Researcher: The target is a hydrophobic surface binding protein from Leucocoprinus birnbaumii.

Its sequence is: MYLKSVLSFASFAALAVGASIDDLLRDLQDIQSEVIDLDTAINAFPNVPTAADLVSAVNIHSTALSAGTMMNITTADIQTITAPVSETEGTQIVNAINSLKSPVDTVLTSIVNKKCAFTLFTGLIPGIPALNPVRVDFVQLNSSASALGDALISLVPTDLHDAVPATRTEILNNFAVAIAAFT

The starting design, a 71-residue minibinder, is: DDGDDDSDELKKKIFLQYLKILLKNAKENNNPEGAKEVYDVAKENEDEFKSEEFEELLEEFEEFIEEMEAQ

Predicted structure:
Amino acid sequence: MYLKSVLSFASFAALAVGASIDDLLRDLQDIQSEVIDLDTAINAFPNVPTAADLVSAVNIHSTALSAGTMMNITTADIQTITAPVSETEGTQIVNAINSLKSPVDTVLTSIVNKKCAFTLFTGLIPGIPALNPVRVDFVQLNSSASALGDALISLVPTDLHDAVPATRTEILNNFAVAIAAFT
Amino acid sequence: DDGDDDSDELKKKIFLQYLKILLKNAKENNNPEGAKEVYDVAKENEDEFKSEEFEELLEEFEEFIEEMEAQ
């Protein structure tokens, strides 16, 4: 009887390789590092910019894209994980989400504080407004963070707690505030 | 710094993209002074961003600026 062989074959098809929970937790740490790097890049942009700060603007945009890409990769990896995860794994995920709040709030505060600097910068060289403006970067980051939050909620056992939706809502509200500042 | 190689390539691609957009804008608006300002920034950072594509783009800036100055 080859029923056991058929089940093993289906298991090999499932080995088109789901991410592990350890991979996910590492991805969340990498996102945290990218957000901290973005905050560093934003704070390096001078309050009274010159045309030479085009390179600093490139660094901000590149770091924002890297952070968004990492969020999108993480969201895709979650789609390969069998939900729901264990109670222990769910708790680790909740703790990782809660650890992201402070770095994200920090970067959103930093970009609001640079609004006037970016306004001055856009007036320095005709054509700068046609570049990828900071507001567009944060709209895209908001979208990627929202999708990641939805994917993470889908993994967490429903009995664990209400905290993940609340933390997600706080983060997305802070994105909305920061984006509105750049109208 | 081992982790910067991939970020360096993204940064180079974005800088090239920005230079292309700024040159296109300068051409569309007949603005050689804007092109000169961008060109000067690119030349000051040439060592960081040098590539065959970057050098070709700098030549396009030079050609536009020279053409407009000849008018």

Where does it sit?

Modeller: On a largely nonpolar site. Binder helix 1 lies along target L54, V55, V58, H61, S62 and L65 and reaches I128 and L131, while helix 2 meets the target loop at A51 and A52. All structures and shifts in binding here are computed, not measured.

Researcher: What do L10R and Y18D, both in binder helix 1, do?

Modeller: This candidate is predicted to bind far more weakly than the start, which remains our reference, the best design so far. L10 rests on target S62 and L65, and Y18 on target V58 and L131. No reliable pose emerges, possibly because charges suit those surfaces poorly.

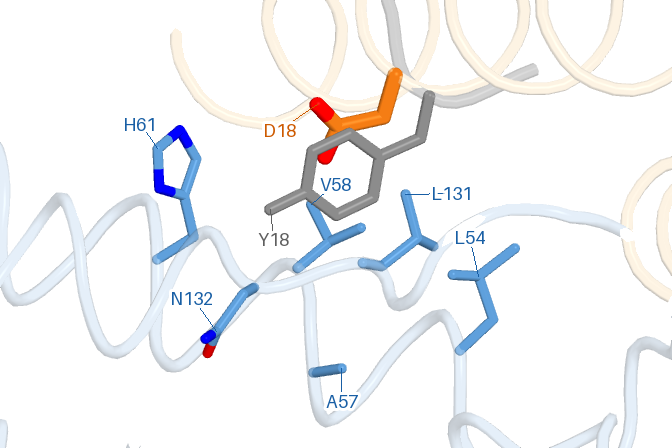
Y18D near target V58, H61 and L131, with the old side chain gray, the new one orange and target residues blue. These views use one predicted model apiece and draw its polar contacts as dashes; a bond that most other predictions lack is treated as absent in the text.

Researcher: And F15V with E37D?

Modeller: Predicted binding is much weaker. F15 covers target L54, V55 and V58, and E37, in helix 2, touches target A51. Both replacements are shorter and may not reach, though the candidate cannot be placed with confidence.

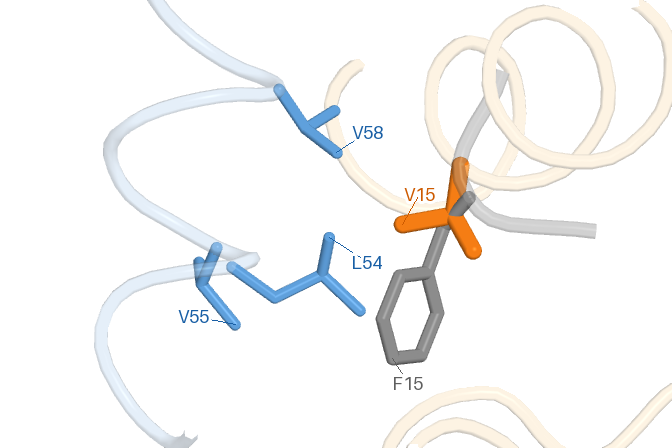
F15V beside target L54, V55 and V58.

Researcher: What about L10K and I14L?

Modeller: The pair is predicted to bind far more weakly, and its position is uncertain. Lysine brings charge to where leucine meets target L65. I14 fits against target V58, H61 and S62, where leucine's different branching might matter. Either change could be responsible.

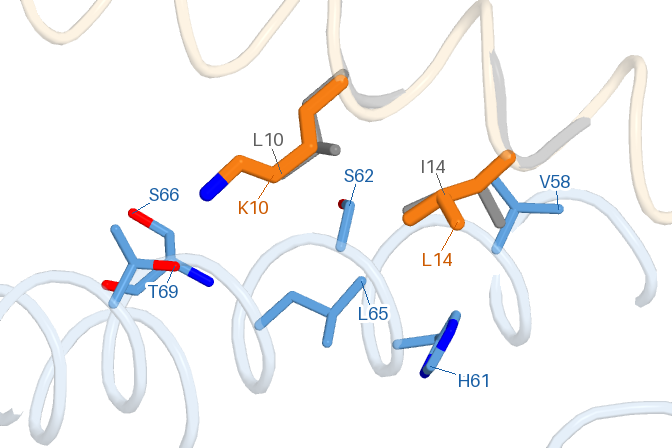
I14L and L10K laid onto the earlier design's pose, near target V58, H61, S62 and L65.

Researcher: How do F15M and L22F fare?

Modeller: Much weaker binding is predicted. M15 keeps target L54 and V58 but loses V55. Further along helix 1, F22 holds target L54 and I128 but trades G127 and L131 for I125. Both changes are nonpolar, so shape seems to matter too.

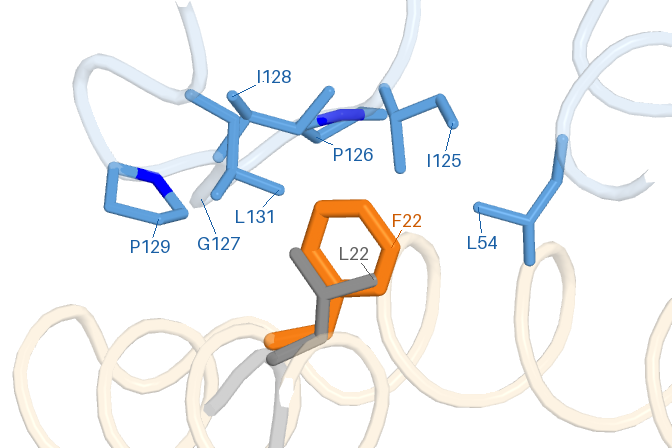
L22F among target L54, I125, G127, I128 and L131.

Researcher: What happens with I14V and Y18E?

Modeller: The candidate is predicted to bind more weakly. V14 keeps isoleucine's partners, whereas E18 retains target V58 but loses L131. Binder I21 also leaves target L131, and binder L22 leaves target G127. A new hydrogen bond from binder N31 to the backbone of target P126 apparently cannot make up for the lost packing.

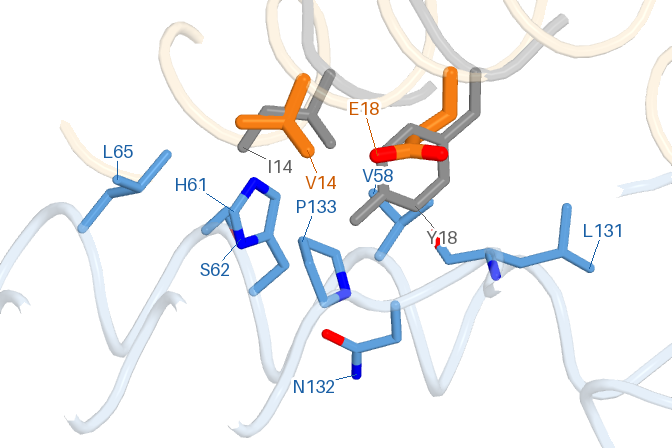
I14V and Y18E near target V58, H61, S62 and L131.

Researcher: And K11Q together with E37M?

Modeller: Binding is predicted to be far weaker. The binder shifts: where K11 leans on target N59, Q11 only grazes target V58, N59 and S62, and binder residue 37 moves from target A51 to I125. The original side chains may help hold the helices in position.

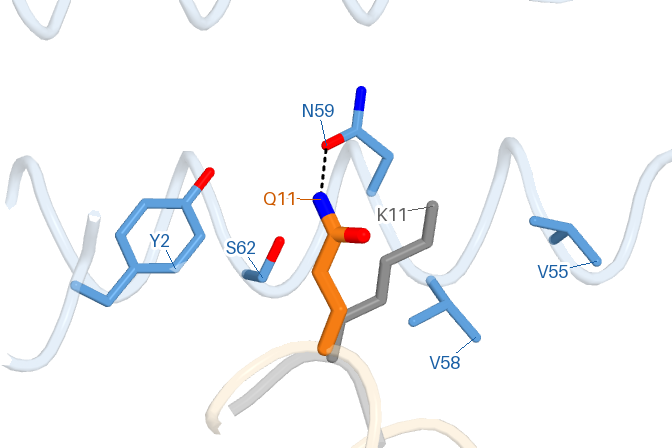
K11Q beside target V58, N59 and S62.

Researcher: What of Y18D, I21D, L22D and V41I?

Modeller: This set is predicted to bind much more weakly, with no dependable pose. Binder Y18, I21 and L22 all gather around target L131, and burying aspartates there would probably be costly. The effect of V41I, which faces target A51 and A52 from helix 2, cannot be separated out.

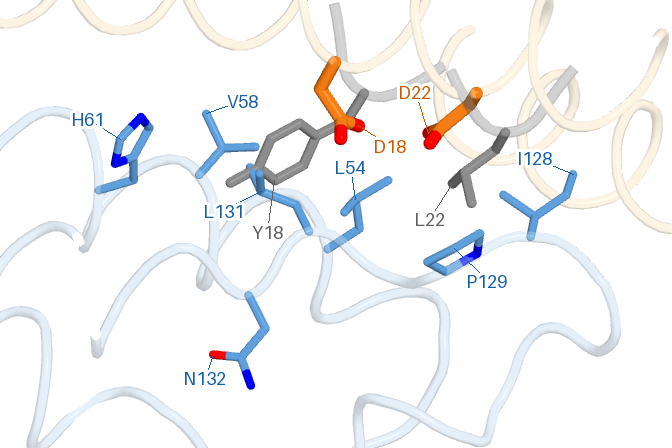
L22D and Y18D near target L54, V58, I128 and L131.

Researcher: Suppose the changes are L22E, G34V, E37Q and N45A?

Modeller: The prediction is far weaker binding, and the placement is unresolved. Glutamate replaces a leucine nestled among target L54, I128 and L131, a plausible penalty. But binder E37 and N45 also touch the target, at A51 and V55, and valine adds bulk at binder G34, which has no steady contact.

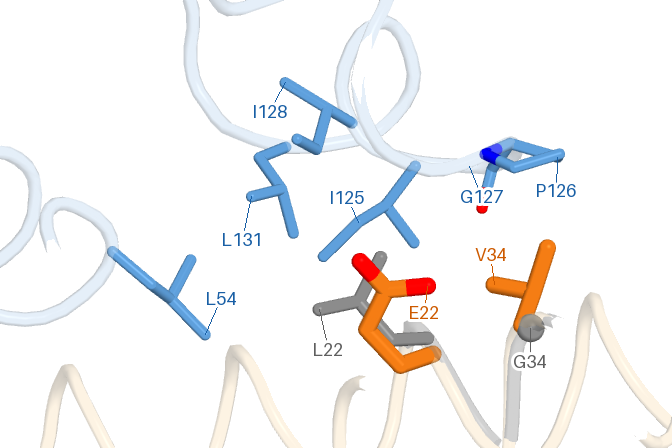
L22E and G34V laid onto the earlier design's pose, near target L54, I125, I128 and L131.

Researcher: How about G3W, D6Y, S7K and K43I?

Modeller: This candidate is predicted to bind more tightly and becomes the reference, so all four changes carry forward. None of the old residues has a steady target contact. Now W3 hydrogen-bonds to target E34 and lies against it and target S66, T69 and M70. K7 forms salt bridges with target E34 and D37 and touches S66. Y6 brushes target T69, while I43 makes no lasting contact. The gain probably comes from extending the interface with a broad ring and a complementary charge, though no change is tested alone.

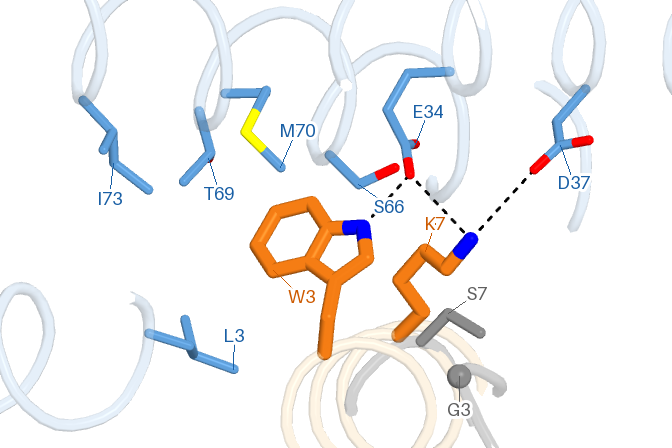
G3W and S7K near target E34, D37, S66, T69 and M70, with the old binder laid onto the new pose.

Researcher: From that reference, what do F15L and F49I do?

Modeller: They weaken predicted binding. Both phenylalanines touch target V55, and neither replacement does, although L15 keeps target L54 and V58. Binder Y18 also loses a hydrogen bond that it makes in this reference to the backbone of target L131. The rings seem to supply needed reach.

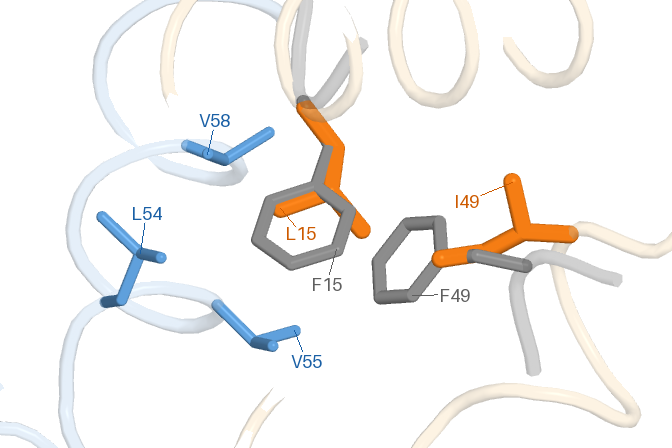
F15L and F49I around target L54, V55 and V58.

Researcher: And K11P with I14S?

Modeller: These are predicted to make it bind much more weakly. The pose moves, with P11 meeting target S62 instead of N59. S14 hydrogen-bonds to the backbone of target S62 but gives up V58. Binder Q17 and Y18 gain contacts, yet binder K7 loses its bridge to target D37, and binder F15 loses target V55. Proline may distort the helix, and serine offers little nonpolar surface.

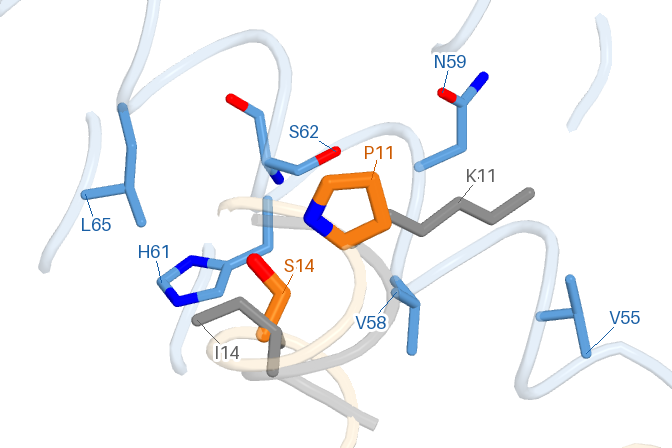
I14S and K11P near target V58, N59, H61 and S62.

Researcher: What comes of F15W and V41M?

Modeller: Weaker binding is expected. W15 keeps target V55 and V58 but loses L54, while M41 keeps target L54 but leaves A51 and A52. Binder Y18 picks up target L54 as binder L22 loses it, and the bridge to target D37 and contact with target N59 disappear. The extra bulk may unsettle the fit.

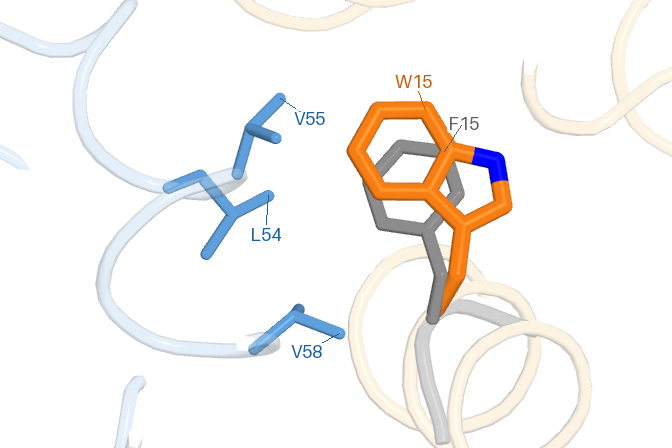
F15W beside target L54, V55 and V58.

Researcher: What about I14V paired with Y18W?

Modeller: The pair is predicted to bind more tightly, and both changes enter the reference. V14 still meets target V58, H61 and S62. W18 gives up tyrosine's hydrogen bond but keeps target V58, H61 and L131 and adds L54, A57 and P133, while binder V41 loses target A52. Since I14V with Y18E fares worse, albeit on an earlier reference, the larger ring's nonpolar coverage is the likelier cause.

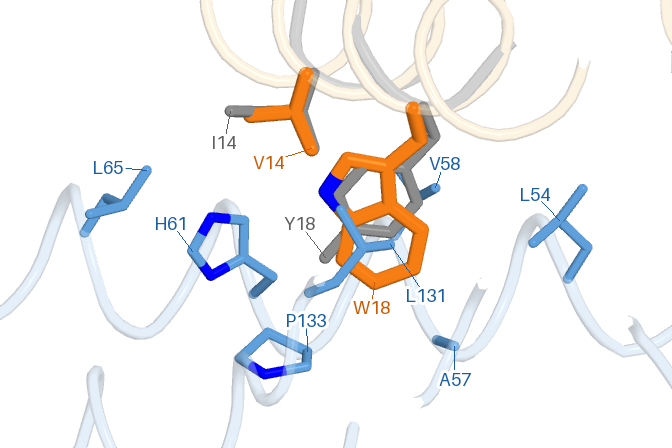
Y18W and I14V among target L54, A57, V58, H61, L131 and P133.

Researcher: How do D5Q, F15M, L22M and F49P compare?

Modeller: That candidate is predicted to bind more weakly. M15 loses target L54, M22 loses target I125 and G127, and P49 no longer reaches target V55, although binder V41 regains target A52. Binder position 5 has no steady contact either way. Flexible methionines may fill these spaces less well.

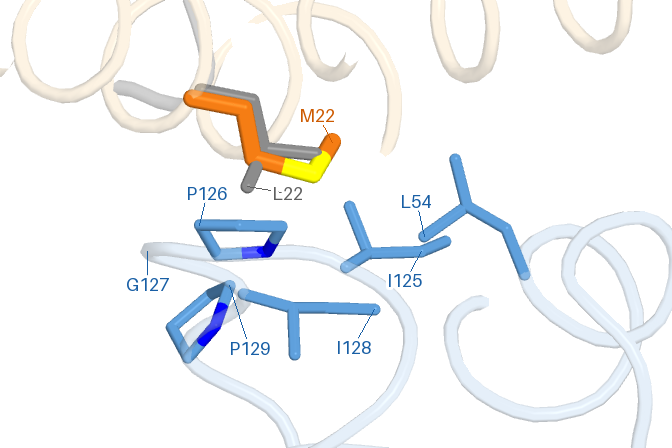
L22M near target L54, I125, G127 and I128.

Researcher: And D2G, E9F, L10Y and I21L?

Modeller: Predicted binding is far weaker. Y10 gains a hydrogen bond to target T69 and keeps L65 and S66, but loses S62. G2 drops a faint touch on target L3 and L7, F9 stays off the interface, and L21 still meets target L131. These modest differences do not explain so large a fall.

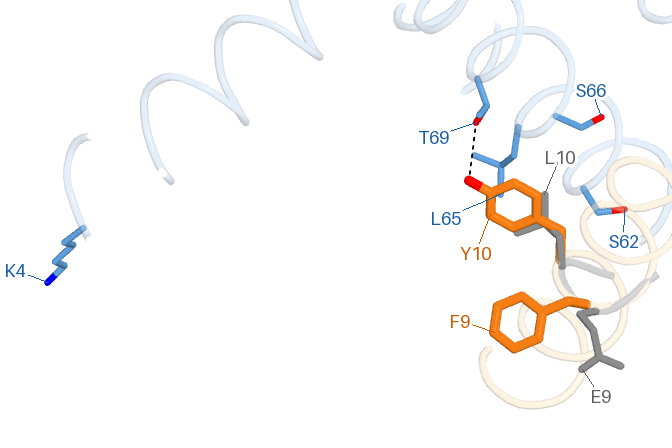
L10Y and E9F with target S62, L65, S66 and T69.

Researcher: Which design is best overall?

Modeller: The one carrying G3W, D6Y, S7K, I14V, Y18W and K43I. It is predicted to bind far more tightly than the start, with a confidently modelled interface.

Its sequence is: DDWDDYKDELKKKVFLQWLKILLKNAKENNNPEGAKEVYDVAIENEDEFKSEEFEELLEEFEEFIEEMEAQ

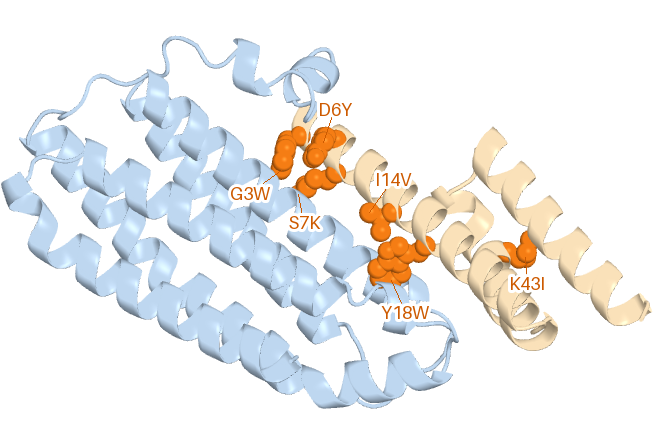
The whole final complex, with the target pale blue, the binder pale orange and side chains that differ from the start as orange spheres.

Researcher: What does this target want from a binder?

Modeller: The predictions favor a nonpolar face on binder helix 1: leucine at 10, valine or isoleucine at 14, phenylalanine at 15, tryptophan at 18, isoleucine at 21 and leucine at 22, covering the target from L65 across V58 and L54 to I128 and L131. They also favor tryptophan at binder position 3 and lysine at 7 by the acidic target pair E34 and D37, with binder K11 kept against target N59. Binder E37, V41, N45 and F49 give support from helix 2 around target A51 and V55.

They disfavor charge at binder positions 10, 18, 21 and 22, proline in the contacting helices, and even nonpolar substitutes for F15 or L22. Because the changes come in groups, each single-position preference remains an inference.